Researcher: The target is acylphosphatase from Methanofollis: MKTIRVRVTGKVQHVGFRACTRKIATTLGIGGAVRNLQNGTVEIDATGDDAVLEKFLGMIYTCPRVVIRDLEIEDLPLSRYAEFSICRETGQ

The starting nanobody, numbered sequentially along its chain, is: QVQLVETGGGLVQPGGSLRLSCTASGFLFSFRRMNWVRQAPGKGLEWLSSINHNGEKITYADSVKGRFTISRDNAKNTLYLQMNSLQPDDTAVYFCARATYTGNEGELDYWGQGTQVTVSS

Modeller: All structures and binding effects discussed here are computed predictions, with none measured in a laboratory.

Researcher: Hypothetically, would F31W/Y101L/N104D, spanning the binder's CDR1 and CDR3 loops, weaken its hold on the target or strengthen it?

Modeller: The starting design has no reliable placement on the target, so its residues have no assignable contacts. The prediction is a weaker hold. This variant cannot be placed either, and the start remains the reference, the best design so far on which each variant is built.

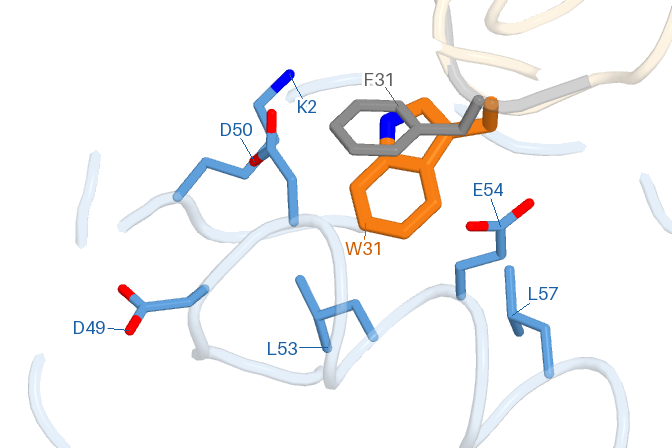
F31W near target Leu53, Glu54 and Leu57, with the old binder overlaid on the new pose, the old side chain gray, the new one orange and target residues blue. Only one of the repeated predictions is pictured each time, with dashes for its possible hydrogen bonds; only those that persist from model to model count as bonds in the text.

Researcher: What is the expected effect of Y101L alone?

Modeller: It is expected to diminish binding. Leucine removes the aromatic ring and hydroxyl, but without a settled pose I cannot say which matters.

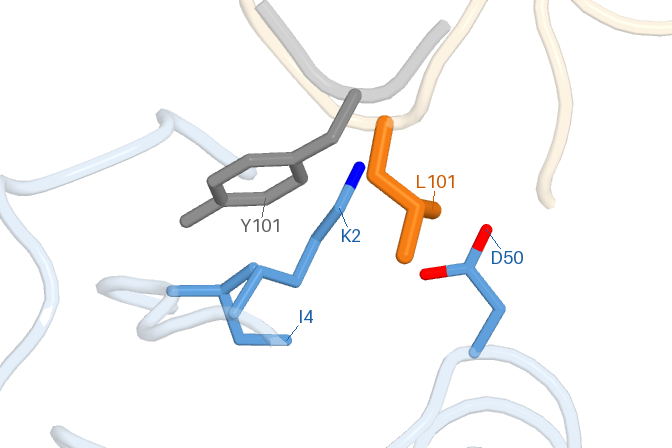
Y101L near target Lys2, Ile4 and Asp50, with the old binder overlaid on the new pose.

Researcher: Is Y101E, putting a negative charge there, expected to increase affinity?

Modeller: No, a decrease is expected, with no dependable contacts to explain it. The reference keeps Tyr101.

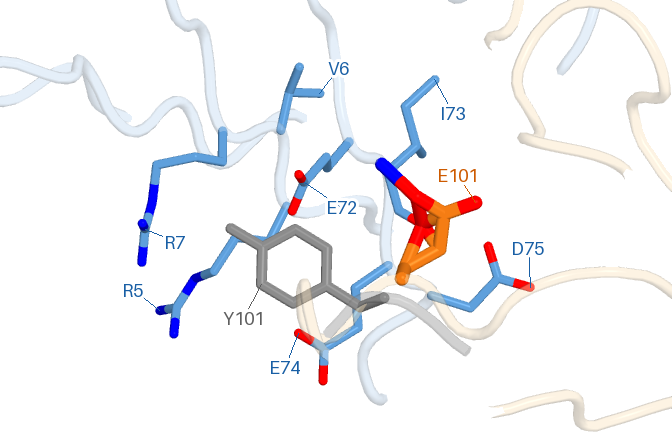
Y101E near target Arg5, Arg7 and Glu72.

Researcher: Would R32V, trading a long, positive CDR1 side chain for a short hydrophobic one, give a worse binder or a better one?

Modeller: A worse one, by prediction. Losing a positive charge might matter against an acidic surface, but the placement is too uncertain to tell.

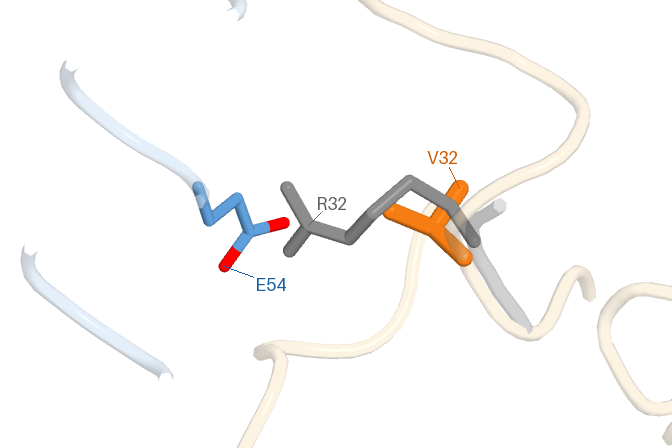
R32V near target Glu54, with the old binder overlaid on the new pose.

Researcher: What should I expect from F31M, which replaces a ring with a flexible chain?

Modeller: Diminished binding is expected. The complex stays unresolved and offers no reason.

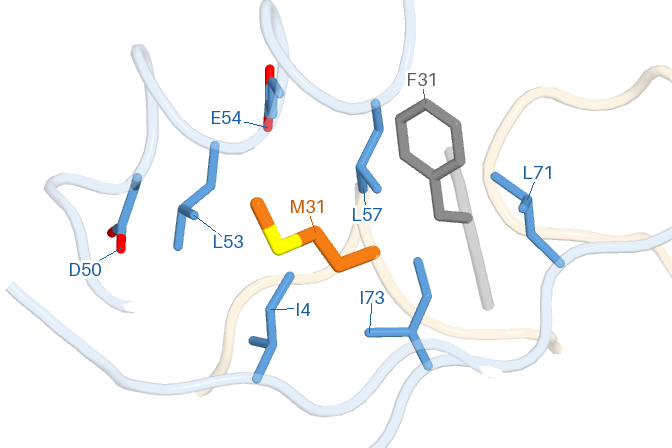
F31M near target Glu54, Leu57 and Leu71.

Researcher: Is R98K/Y101M/T102D, all in CDR3, expected to raise affinity?

Modeller: No, it is expected to lower it. No clear binding arrangement emerges, and the edits' effects cannot be separated.

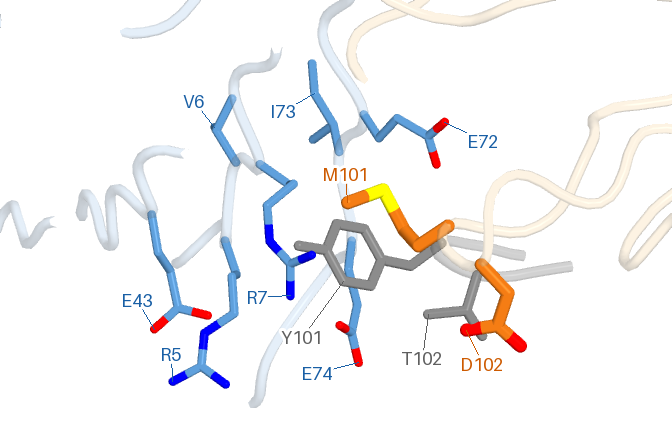
Y101M/T102D near target Arg7, Glu72 and Glu74.

Researcher: Would L28I in CDR1 leave the nanobody worse at binding the target or better?

Modeller: It is predicted to be worse. Isoleucine stays hydrophobic but branches closer to the backbone; no trustworthy contacts show whether that is the cause.

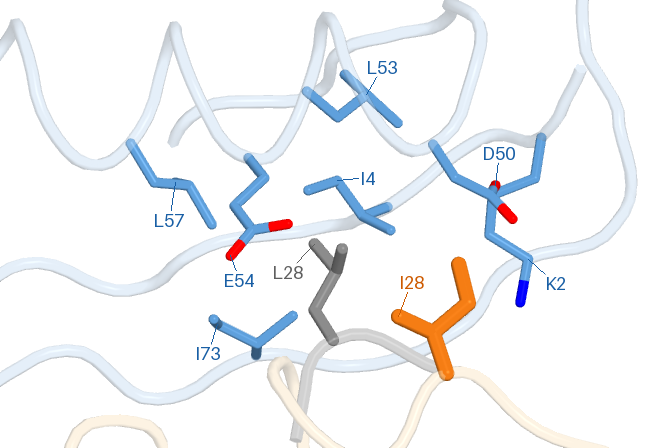
L28I near target Asp50, Leu53 and Glu54.

Researcher: What is the expected effect of the combined CDR1 edits L28M/F31Y/R32Y?

Modeller: They are expected to diminish binding. The pose is still uncertain, and no single edit can be blamed.

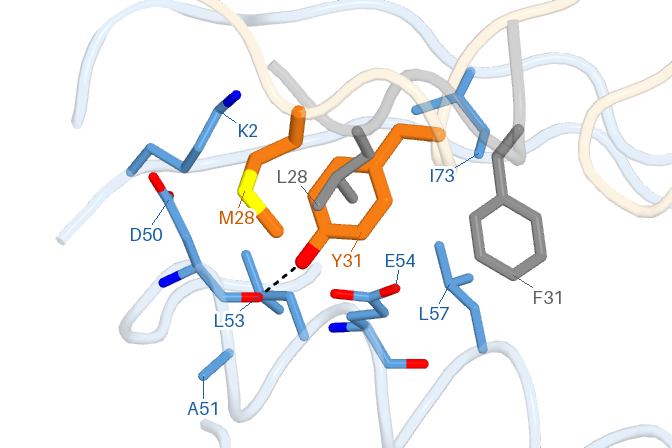
L28M/F31Y near target Asp50, Leu53 and Leu57.

Researcher: Is T102V in CDR3 expected to increase affinity?

Modeller: Yes, an increase is expected, and this becomes the reference. The binder now has a credible pose against a target helix and the strand from Arg69 to Asp75. Binder Val102 only grazes target Glu74, which does not explain the gain. Replacing a hydroxyl with a methyl may favor a loop shape that fits.

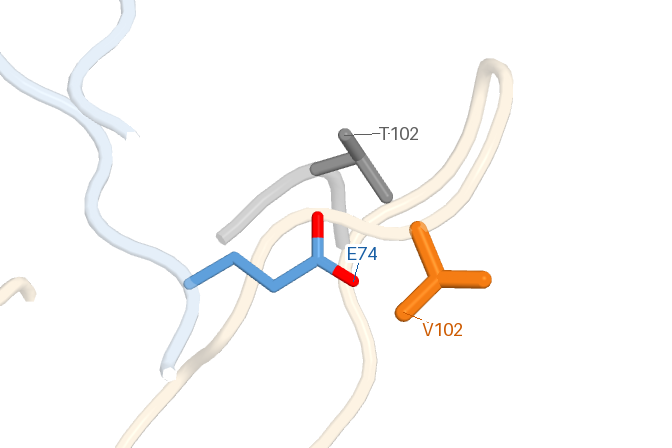
T102V near target Glu74, with the old binder overlaid on the new pose.

Researcher: Would R32L/N52A/H53R, across CDR1 and CDR2, weaken binding or strengthen it?

Modeller: In the reference, binder Arg32 forms a salt bridge with target Asp75, rests against Ile73 and hydrogen-bonds to its backbone. Binder Asn52 contacts and hydrogen-bonds to target Asp70, while binder His53 hydrogen-bonds to target Tyr61 and lies against Asp70 and Leu71. The variant's predicted binding is weaker, and the pose becomes uncertain. Leucine and alanine side chains cannot make those polar bonds, which plausibly contributes.

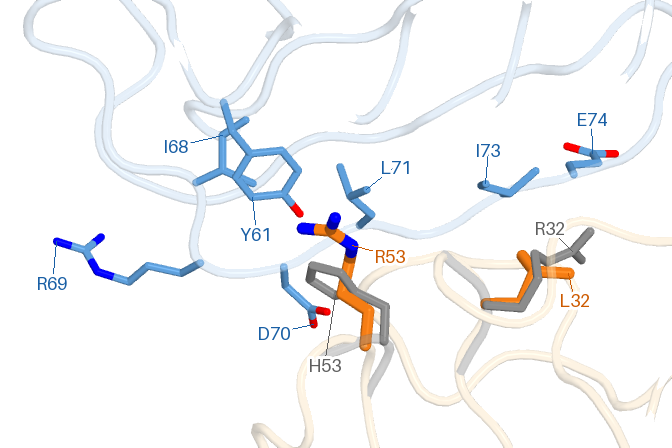
R32L/H53R near target Tyr61, Asp70 and Ile73, with the variant overlaid on the earlier pose.

Researcher: Binder Thr100 in CDR3 only brushes target Ile73, Glu74 and Asp75. What is expected of T100N?

Modeller: It is expected to enhance binding, and joins T102V in the reference. Asn100 hydrogen-bonds to the backbone of target Asp75, probably because its amide reaches farther than threonine's hydroxyl. Elsewhere, binder Arg33 gains a salt bridge with target Asp70, while binder Asn52 loses its packing there.

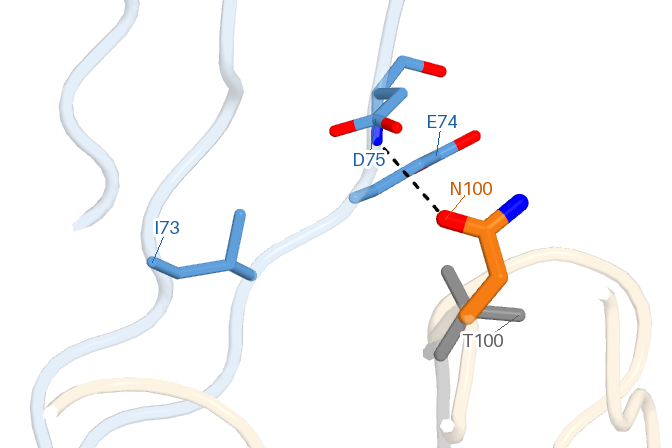
T100N beside target Ile73, Glu74 and Asp75.

Researcher: Binder Lys57 in CDR2 scarcely reaches target Asp70. Is K57I expected to increase affinity?

Modeller: No, essentially no change is expected, so the reference stands. Ile57 packs against target Asp70, binder Phe31 meets target Gly58, and binder Asn52 bonds to the backbone of target Arg69. However, binder Arg33 loses its salt bridge to target Glu72, binder Leu28 and Val102 lose packing against target Asp50 and Glu74 respectively, and binder Arg32 nears the similarly charged target Lys2. The gains and losses may cancel.

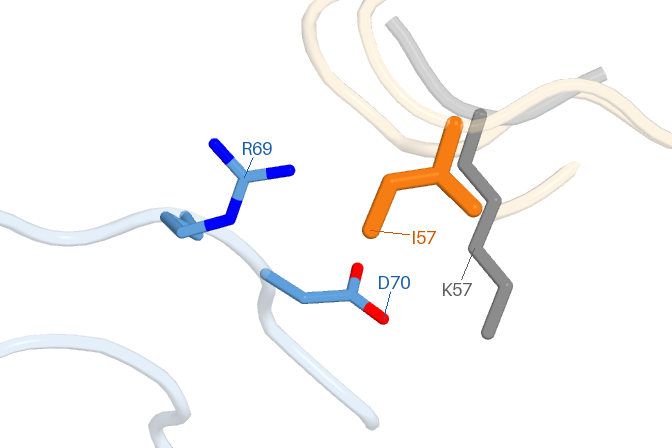
K57I beside target Arg69 and Asp70.

Researcher: Would R33L/N54D/Y101L, one edit in each loop, give a worse binder or a better one?

Modeller: Binder Arg33 forms salt bridges with target Asp70 and Glu72, and binder Asn54 grazes target Arg69. Binder Tyr101 lies against target Glu72 and makes a backbone-to-backbone hydrogen bond with Ile73. The variant is predicted to be far worse, with no reliable pose. Losing arginine's pairing with the acidic strand is a likely contributor, though that edit is not isolated.

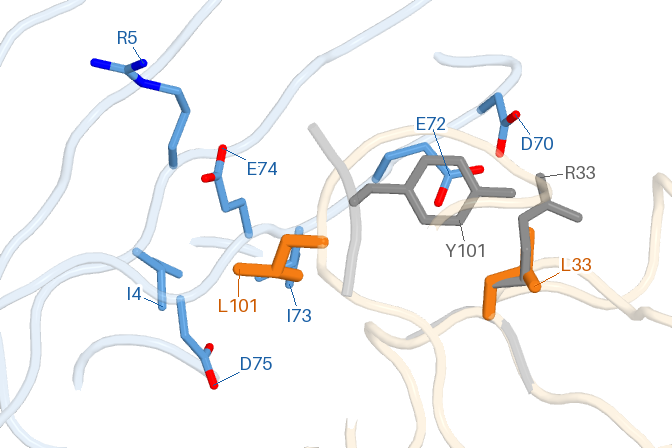
R33L/Y101L near target Asp70, Glu72 and Ile73, with the variant overlaid on the earlier pose.

Researcher: Binder Asn100 bonds to the backbone of target Asp75. What is the expected effect of N100I?

Modeller: It is expected to diminish binding greatly, and the binder can no longer be placed with confidence. Isoleucine's side chain cannot make that bond. Yet threonine supports a pose without it, so a larger, wholly nonpolar group probably also suits this spot poorly. Asn100 stays.

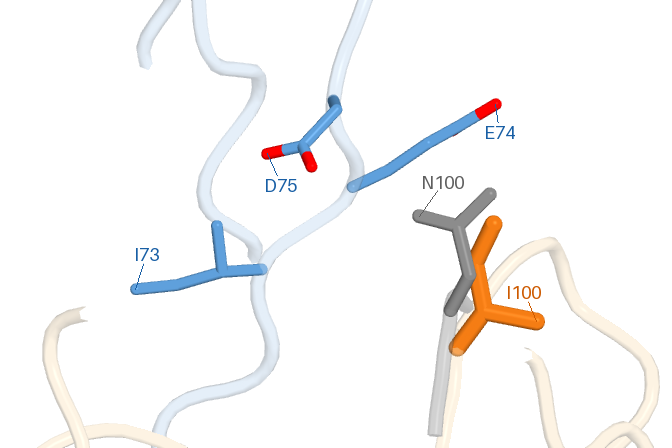
N100I near target Ile73, Glu74 and Asp75.

Researcher: In CDR3, Tyr101 contacts target Glu72 and Ile73, while binder Gly106 and Glu107 have no persistent target contact. Is Y101L/G106L/E107I expected to increase affinity?

Modeller: Yes, an increase is expected, and all three edits enter the reference. Leu101 keeps the backbone bond to target Ile73 and packs against Arg7 as well as Glu72. Binder Leu106 and Arg33 also pack against Glu72, while binder Val102 loses packing with target Glu74. Ile107 makes no lasting contact.

The leucines may cover the carbon portions of the target's charged side chains, and removing Glu107 may ease repulsion from the acidic strand. No edit earns the credit alone. Since Y101L by itself is predicted to weaken the starting design, its effect either depends on context or is outweighed here.

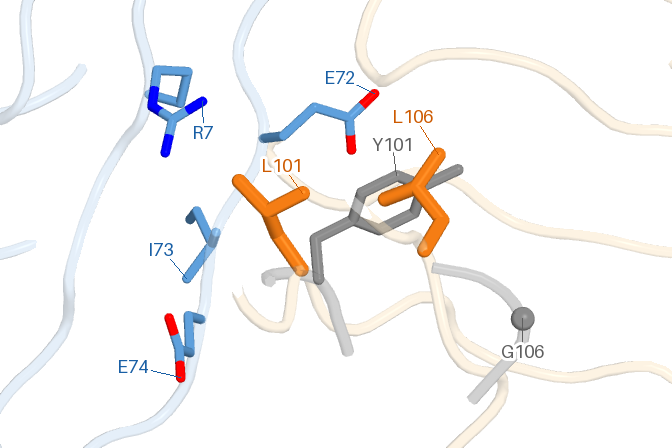
Y101L/G106L beside target Arg7, Glu72 and Ile73.

Researcher: Would K57I/A99V/N104D, in CDR2 and CDR3, loosen the binder's grip or tighten it?

Modeller: Binder Lys57 skims target Arg69 and Asp70, binder Ala99 skims target Ile73, and binder Asn104 hydrogen-bonds to target Arg7. Predicted binding is neither looser nor tighter, so the reference is unchanged. Ile57 rests against Asp70, Val99 only brushes target Glu72 and Ile73, and Asp104 forms a salt bridge with Arg7. That bridge replaces an existing bond, so it may add little.

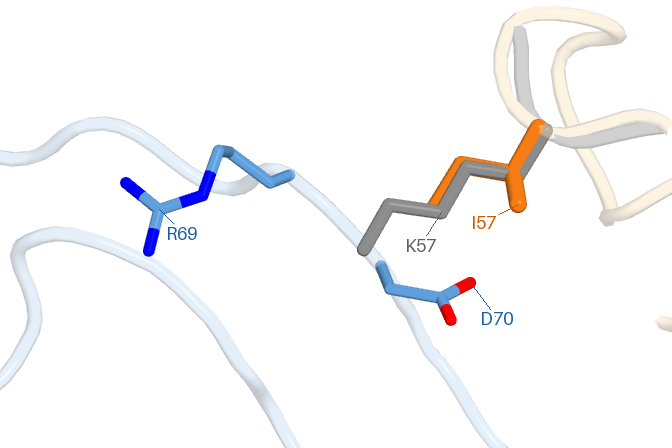
K57I near target Arg69 and Asp70.

Researcher: Ser30 in CDR1 has no stable contact with the target. What is expected of S30G?

Modeller: No appreciable effect on binding is expected, and Ser30 stays. Gly30 does not engage the target either, which may be why. Binder Lys57 gains a salt bridge with target Asp70, without evident benefit.

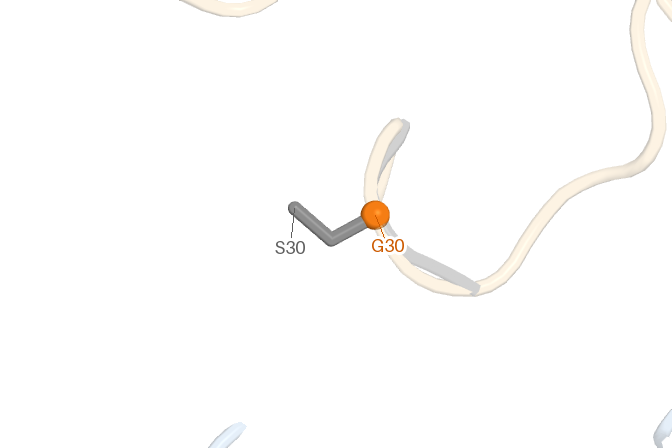
S30G, with no target residue close enough to be drawn.

Researcher: Which design is best overall?

Modeller: The one carrying T100N/Y101L/T102V/G106L/E107I, which has a confidently modelled interface and is predicted to bind far better than the start: QVQLVETGGGLVQPGGSLRLSCTASGFLFSFRRMNWVRQAPGKGLEWLSSINHNGEKITYADSVKGRFTISRDNAKNTLYLQMNSLQPDDTAVYFCARANLVGNELILDYWGQGTQVTVSS

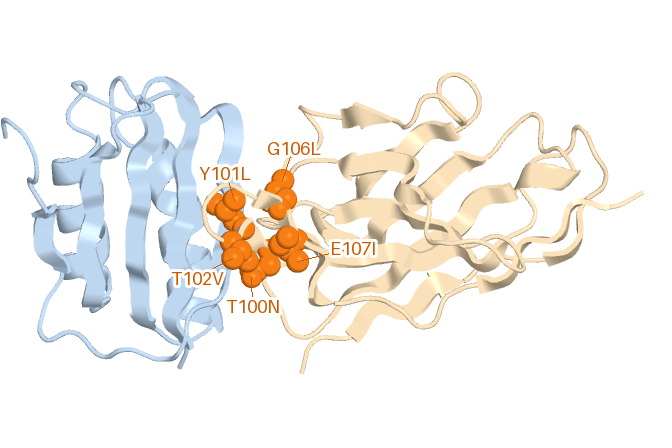
The final complex, with the target pale blue, the binder pale orange and side chains that differ from the start as orange spheres.

Researcher: What does this target want from a binder?

Modeller: The predictions favor positive side chains facing its acidic strand: binder Arg33 pairs with target Asp70 and Glu72, and binder Arg32 and Arg98 with target Asp75. They also favor hydrogen bonds to that strand's backbone, from binder Arg32, Asn100 and the backbone at position 101. Binder Asn52, His53 and Asn104 add hydrogen bonds to target Asp70, Tyr61 and Arg7 respectively.

Hydrophobic side chains complete the modelled interface, with binder Leu28 and Phe31 against the helix around target Glu54, and binder Leu101 and Leu106 against target Glu72. Valine is favored over threonine at binder position 102 despite little direct contact.

The predictions argue against isoleucine at position 100 and against replacing the CDR1 arginines with hydrophobic residues, although the evidence for Arg33 comes from combined edits. Variants that add contacts at binder position 57 or a salt bridge at 104 bring no net predicted gain, so a new contact is worth judging only alongside the rest of the interface.